# Designing a nanobody against a PIN domain nuclease

The target is a PIN domain nuclease from Bacteroidota: MKDKIFIDSNVLIYLASEQDLKKKSIVTGLMDKHFTKIVISTQVLGELFTVLKRKTNLSSEEISQITIKYSDEFFVENIERQNFIKAIDLHLKYQFSYYDSLIIASALIANCKELYSEDMSHNQLIDKKLTIINPFRN

The starting nanobody, numbered sequentially like the target, is: QVQLQESGGGLVQAGGSLRLSCAASGSILSKFYNTWYRQAPGKQREWVATMFRGGSAKYASSVEGRFTLSRDNAKNTVYLQMNSLKPEDTAVYYCNLDDGDDEYWGQGTQVTVSS

Folding the sequences together gives this model.
Amino acid sequence: MKDKIFIDSNVLIYLASEQDLKKKSIVTGLMDKHFTKIVISTQVLGELFTVLKRKTNLSSEEISQITIKYSDEFFVENIERQNFIKAIDLHLKYQFSYYDSLIIASALIANCKELYSEDMSHNQLIDKKLTIINPFRN
Amino acid sequence: QVQLQESGGGLVQAGGSLRLSCAASGSILSKFYNTWYRQAPGKQREWVATMFRGGSAKYASSVEGRFTLSRDNAKNTVYLQMNSLKPEDTAVYYCNLDDGDDEYWGQGTQVTVSS
């Protein structure tokens, strides 16, 4: 049984677009390795929608189809009051921004072992439970 | 408690068809990823196909175009339709249900394809 992983929007963007084919290949391999154990959140879906609109030439229809497809194929953590409370605790304890803290909180609440993100500290262990990994670093 | 009842295996000649069933009780089937695995004698268990919770499906390249997953929510049952069967499809087929927290396995059903 493989442990669950959480994918941040700044990693998921490479799977969803053609902007960097080398990074897309890396993320595709990550998804194949953890097939059926992938978690995102409603925050990740919203951020992905916005980033795809800003960084690509995809139409709103195409972006909608991509984000809805991911919401069906991955486990989706809903952002609830407990996610907010945990995010505040993480913000105060670790000094992440609020929105990064909400990503980390959601990964912890969903019982993920790894959080894949391009913009956070590679190999940082959070609360002895969650390891943040940049999939693009050696 | 979630329980699985597999059925539909058997002996069939090459080119024939079988439909495997995996009926679930104790929970709603649409909460789960449903995956079929198979294991031939002396070989490692291999992935065959997965149905996602929203109803879309992915298939191993060796079976794509020949095997089809479907789901009947009223009967709480997933089906694996296997067409154009080949001797290399001979294996014990296992139904797997996974809701992200817990994983459930059937006992396996034998499929034998003779030439």

All structures and binding outcomes described here come from computation, not from measurement.

## CDR2 and the target's Phe35

What happens when the binder takes Thr50Ser/Lys58Arg? The variant is expected to be a weaker binder than the starting design. Both original CDR2 residues rest against the target's Phe35. Serine lacks threonine's methyl group, and arginine ends in a broader charged group than lysine, so either could disturb the fit around that ring. The variant has no reliable modelled pose in which to check this, and the starting design remains the current lead.

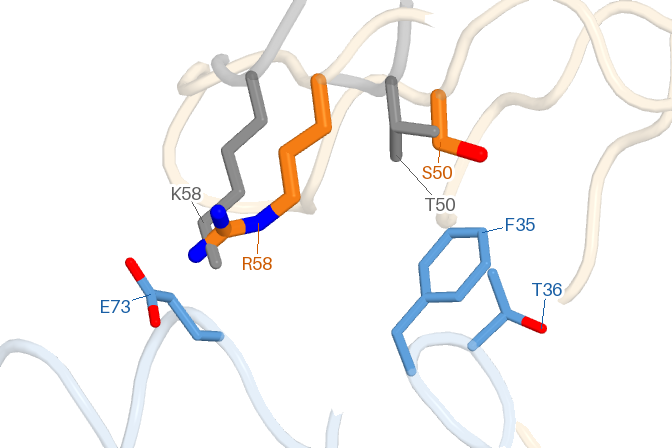
Thr50Ser/Lys58Arg, with old side chains in gray, new ones in orange and the target's Phe35, Thr36 and Glu73 in blue. Only one of the repeated predictions is pictured each time, with dashes for its possible hydrogen bonds; the text follows the consensus of the predictions, so the two can differ.

## Loops facing the target's Lys4, Lys37 and Phe75

How does the binder respond to two alanines, Tyr33Ala/Gly100Ala? It ranks worse, and both are dropped. Tyr33 in CDR1 lies against the target's Thr36 and Phe75 and hydrogen bonds to the backbone of its Glu73. Gly100 in CDR3 uses its own backbone to bond to the target's Lys4. Losing the ring or restricting the flexible glycine could each be costly, but the variant cannot be placed with confidence.

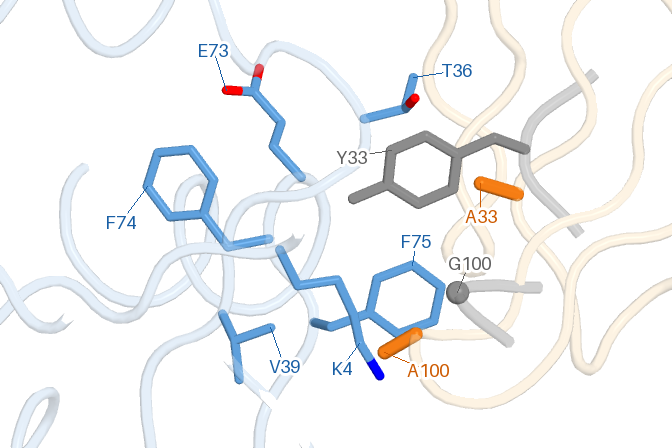
Tyr33Ala/Gly100Ala near the target's Lys4, Thr36, Glu73 and Phe75.

What about adding a ring to CDR3 with Asp99Tyr? Computed binding stays about level, so the current lead stands. The aspartate only grazes the target's Phe75, whereas tyrosine packs against it and hydrogen bonds to the backbone of the adjacent Val76. The binder's Asp101 also gains a bond to the target's Asn111. However, the binder's Tyr33 loses its contact with Phe75, which may cancel those gains.

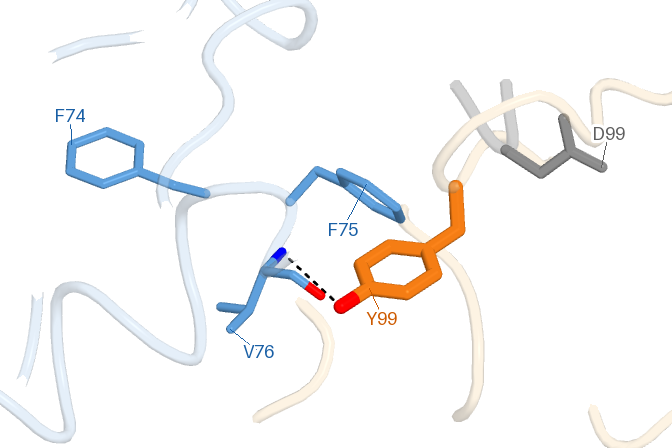
Asp99Tyr beside the target's Phe74, Phe75 and Val76.

Where does Phe52Asn/Asp101Met leave the design? It becomes a poorer predicted binder, and the pair is set aside. Phe52 in CDR2 sits against the target's Phe35 and Glu73, while Asp101 in CDR3 forms a salt bridge with the target's Lys4. No dependable pose emerges. A small amide is a poor mimic of a phenyl ring, and methionine has no charge to offer, so either replacement could be responsible.

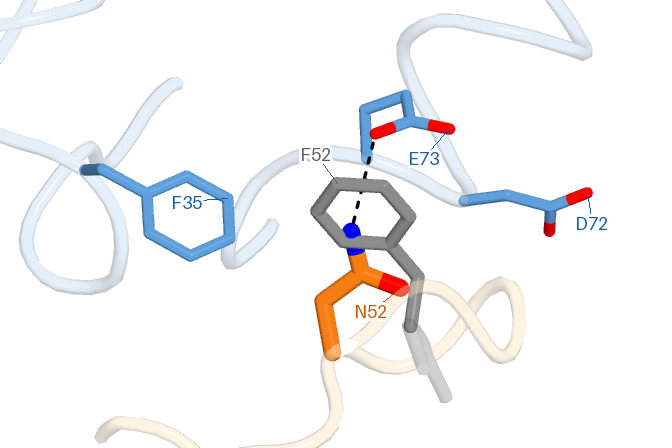
Phe52Asn with the target's Phe35, Asp72 and Glu73.

Does an extra methyl group in CDR1, from Ser30Thr, make a difference? The ranking is essentially unchanged, and serine stays. Neither residue keeps a steady contact with the target, which probably explains why this conservative replacement matters so little.

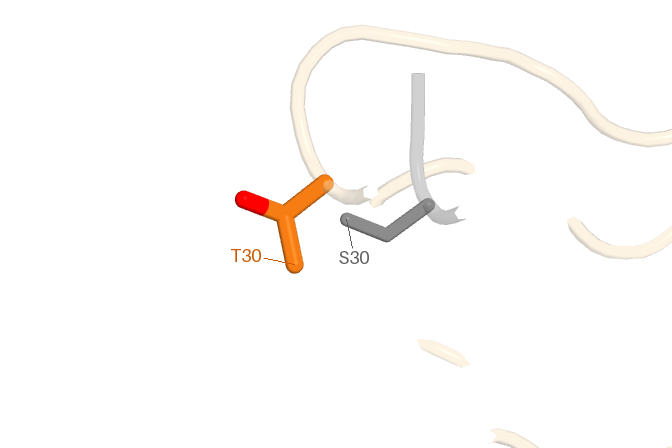
Ser30Thr, with no target residue close enough to be drawn.

What comes of pairing Phe52Pro/Asp98Glu? This round is expected to reduce affinity and is not carried forward. Proline removes the binder's ring from beside the target's Phe35 and Glu73 and constrains the CDR2 backbone. In CDR3, glutamate keeps the charge that Asp98 uses to pair with the target's Lys37, but holds it on a longer arm. Without a trustworthy structure, the fate of that salt bridge is unknown.

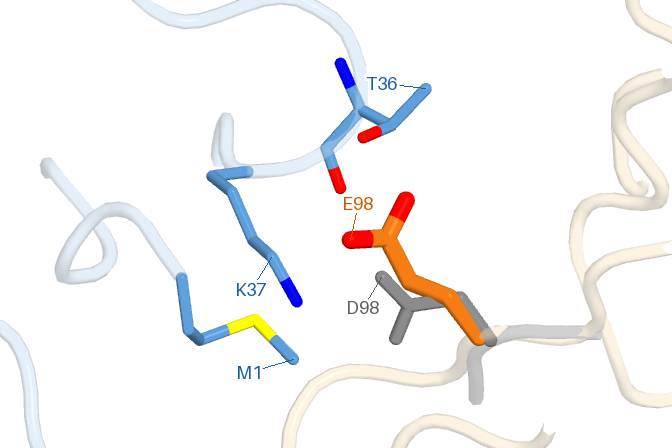
Asp98Glu, laid onto the earlier design's pose, near the target's Met1, Thr36 and Lys37.

## CDR1, CDR2 and the target's Asp72 to Phe75 stretch

How do two CDR1 replacements, Ile28Ser/Tyr33Phe, fare? Computed binding goes up sharply, and this design becomes the current lead. Binder position 28 has no steady contact before or after. At position 33, removing the hydroxyl gives up the hydrogen bond to the target's backbone, but the ring now packs against the target's Glu73 and Phe74 as well as Thr36 and Phe75. The binder's Thr50 also reaches Thr36.

A plain phenyl ring may settle more fully into this partly aromatic surface because it has no polar tip to satisfy. That makes Tyr33Phe the likelier cause, although this round cannot separate it from Ile28Ser.

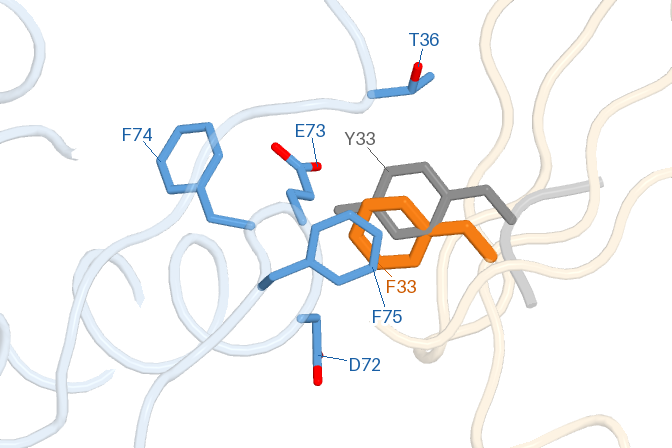
Tyr33Phe among the target's Thr36, Glu73, Phe74 and Phe75.

What do the aliphatic side chains of Thr35Ile/Phe52Leu do? The result ranks far worse than the current lead and is discarded. The binder's Thr35 only brushes the target's Thr36, while its Phe52 leans on the target's Phe35 and Glu73. Leucine is hydrophobic but lacks a flat face, so shape may matter here. Isoleucine could also crowd its neighbours, and there is no reliable pose to decide between them.

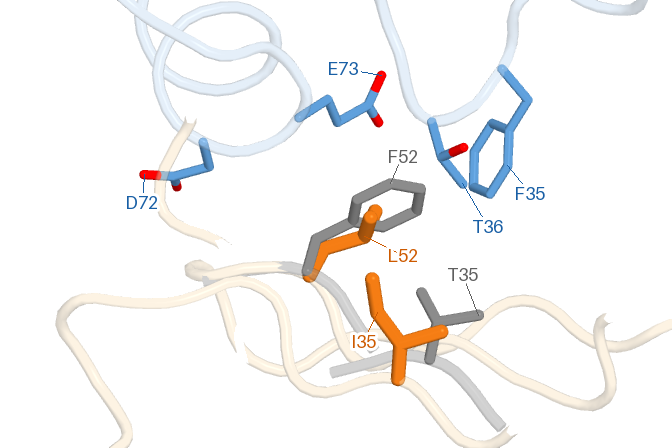
The binder's Thr35Ile/Phe52Leu opposite the target's Phe35, Thr36, Asp72 and Glu73.

And if the binder takes Phe33Tyr/Gly54Asp? It is expected to be a much weaker binder, so neither is kept. The hydroxyl returns to the ring that spans the target's Thr36 and Glu73 to Phe75. Meanwhile, CDR2 gains a negative charge where glycine skims the target's Asp72. Poorer ring packing and repulsion between the acids are both plausible, though the complex is too uncertain to show either.

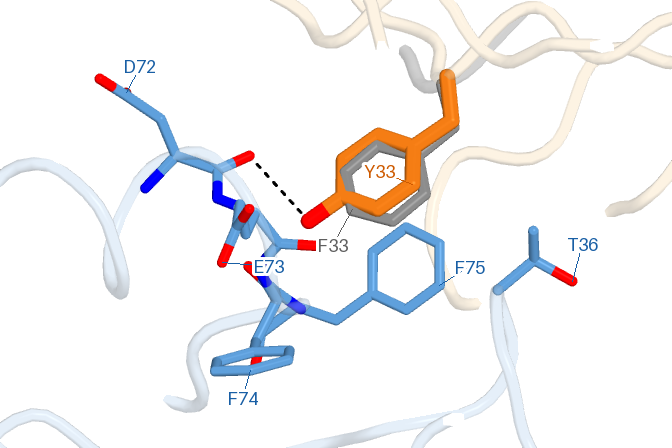
Phe33Tyr with the target's Thr36 and Asp72 through Phe75.

What does Phe33Ser do on its own? Predicted binding goes down, and phenylalanine stays. Of the ring's broad contact, serine retains only a faint touch on the target's Phe75. The binder's Thr50 leaves the target's Thr36, and its Arg53 loses hydrogen bonds to the target backbone at Ser71 and Phe74. Binder residues Phe52, Gly54 and Ser56 gain contacts with the target's Asp72, apparently without making up the loss. As a single replacement, this is the cleanest evidence that the ring matters.

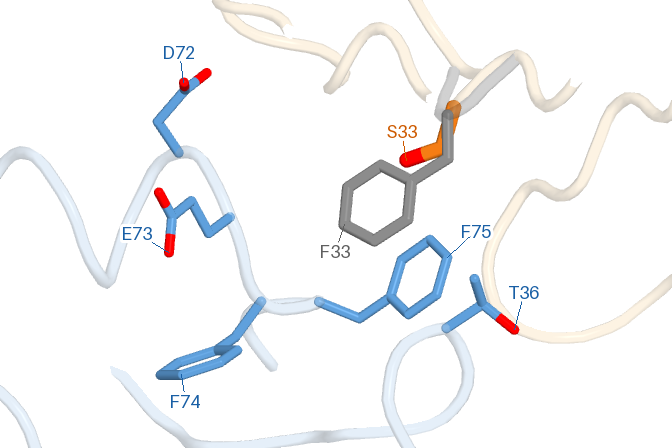
Phe33Ser facing the target's Thr36 and Asp72 through Phe75.

How about exchanging both rings, with Phe33Met/Phe52Glu? This makes a far poorer predicted binder, and the current lead holds. Methionine is greasy but flexible, and may not cover the target's Phe74 and Phe75 as the ring does. Glutamate puts a charge where the binder met the target's Phe35, close to its acidic Asp72 and Glu73. Both explanations are inferences, since no convincing pose is found.

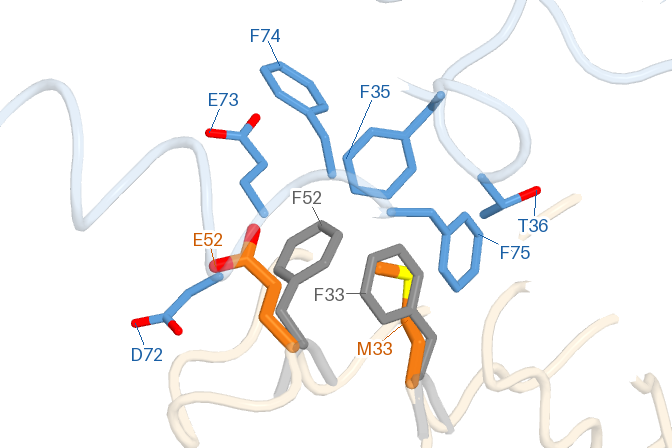
Phe33Met/Phe52Glu near the target's Phe35, Thr36 and Asp72 through Phe75.

What follows from the small CDR2 replacement Gly54Ser? It is expected to enhance affinity, and it joins Ser28 and Phe33 in the current lead. Glycine hardly reaches the target's Asp72, but serine hydrogen bonds to it through both backbone and side chain. The binder's Ser56 also bonds to Asp72 and its Phe52 packs against it, while its Thr50 loses contact with the target's Thr36. A small hydrogen bond donor suits a carboxylate, and here it seems to help the surrounding loop settle too.

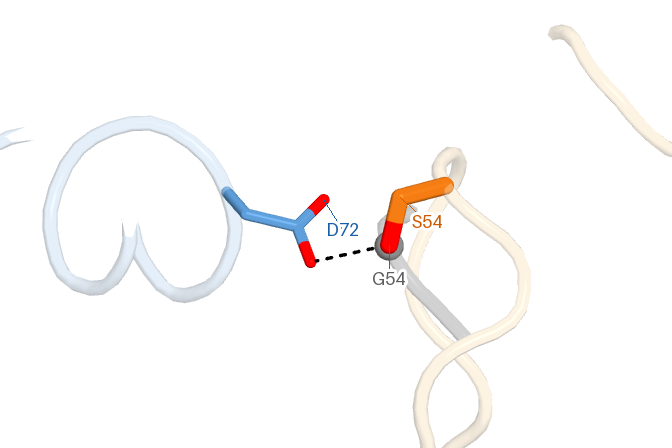
Gly54Ser next to the target's Asp72.

## Around the target's Lys37, Asp72 and N-terminus

What is the effect of Phe33Gly/Asp98Gln? Computed binding falls steeply, and the pair is left behind. Glycine makes no steady contact where the ring covered the target's Glu73, Phe74 and Phe75. Glutamine still touches Phe75 but lacks the aspartate's salt bridge to the target's Lys37. The binder's Asp101 gains links to the target's Lys4 and Asn111, while its Gly100 loses the bond to Lys4. Given the Phe33Ser result, the missing ring probably accounts for at least part of the fall.

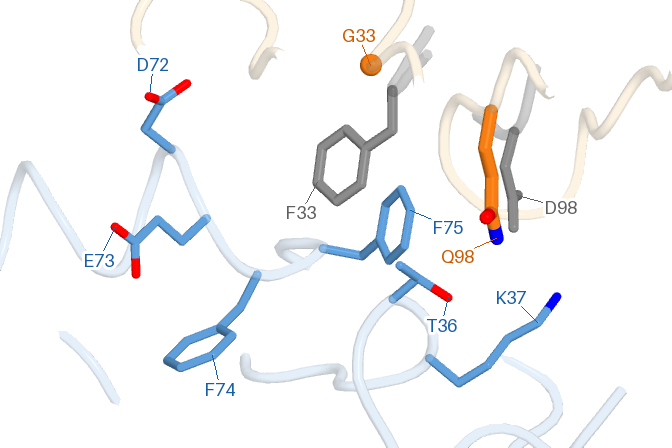
Phe33Gly/Asp98Gln with the target's Lys37, Glu73, Phe74 and Phe75.

How does Thr35Asn/Ser54His compare? It ranks worse, so the current lead is unchanged. At binder position 35, asparagine grazes the target's Thr36 much as threonine does. Histidine hydrogen bonds to the target's Asp72 and packs against it, but serine's backbone bond is gone, as are the contacts that the binder's Phe52 and Ser56 made with that aspartate. The larger side chain may hold the loop away, although Thr35Asn could contribute.

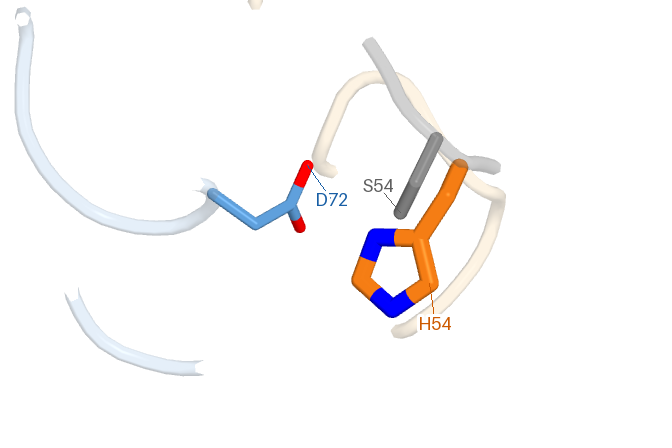
Ser54His beside the target's Asp72.

What does Ala57Thr/Asp98Ser bring? The variant is a better predicted binder and becomes the current lead. Position 57 in CDR2 has no steady target contact either way. In CDR3, serine gives up the aspartate's contacts with the target's Lys37 and Phe75 and rests against its Met1. The binder's Asp101 gains a backbone-to-backbone hydrogen bond with Met1 as well. A smaller residue may let CDR3 lie along the target's N-terminus, but an indirect effect of Ala57Thr cannot be excluded.

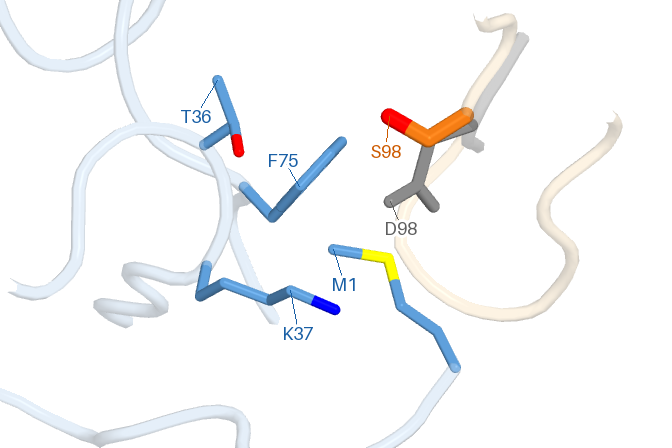
Asp98Ser near the target's Met1, Thr36, Lys37 and Phe75.

## The whole interface

The best design overall carries Ile28Ser/Tyr33Phe/Gly54Ser/Ala57Thr/Asp98Ser. It ranks far better than the starting nanobody, and its interface is modelled with confidence.

Its sequence is: QVQLQESGGGLVQAGGSLRLSCAASGSSLSKFFNTWYRQAPGKQREWVATMFRSGSTKYASSVEGRFTLSRDNAKNTVYLQMNSLKPEDTAVYYCNLSDGDDEYWGQGTQVTVSS

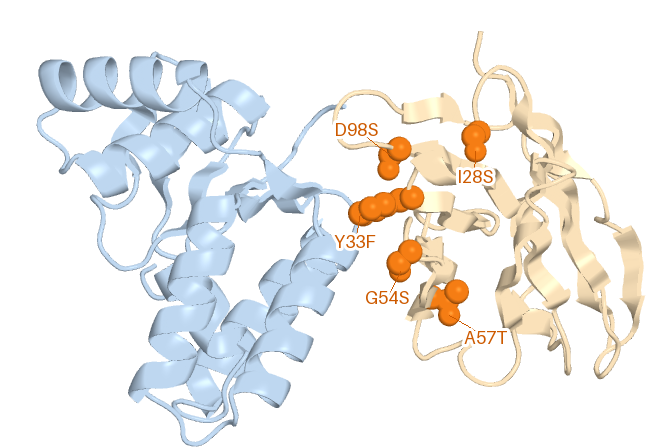
The final complex, with the target in pale blue, the binder in pale orange and side chains that differ from the start as orange spheres.

Against this target, the predictions favor two phenylalanines at the heart of the binder's interface. Phe33 covers the target's Glu73 to Phe75. Phe52 meets the target's Asp72, Glu73 and Phe35, a ring also contacted by the binder's Trp47 and Lys58. Every variant that gives up either phenylalanine ranks worse, though position 52 is never changed alone.

Beside the target's Asp72, they favor small hydrogen bond donors, as in the binder's Ser54 and Ser56. Variants with an acidic or bulky residue at position 54 fare worse, each alongside another replacement.

In CDR3, the favored design has a small, neutral residue at position 98, with the backbones of Gly100 and Asp101 bonding to the target's Lys4 and Met1. The target's Lys37 still has an acidic partner in the binder's Glu103, and its Thr36 hydrogen bonds to the framework's Tyr37. Above all, the predictions argue against trading the binder's aromatic packing for extra polar contacts.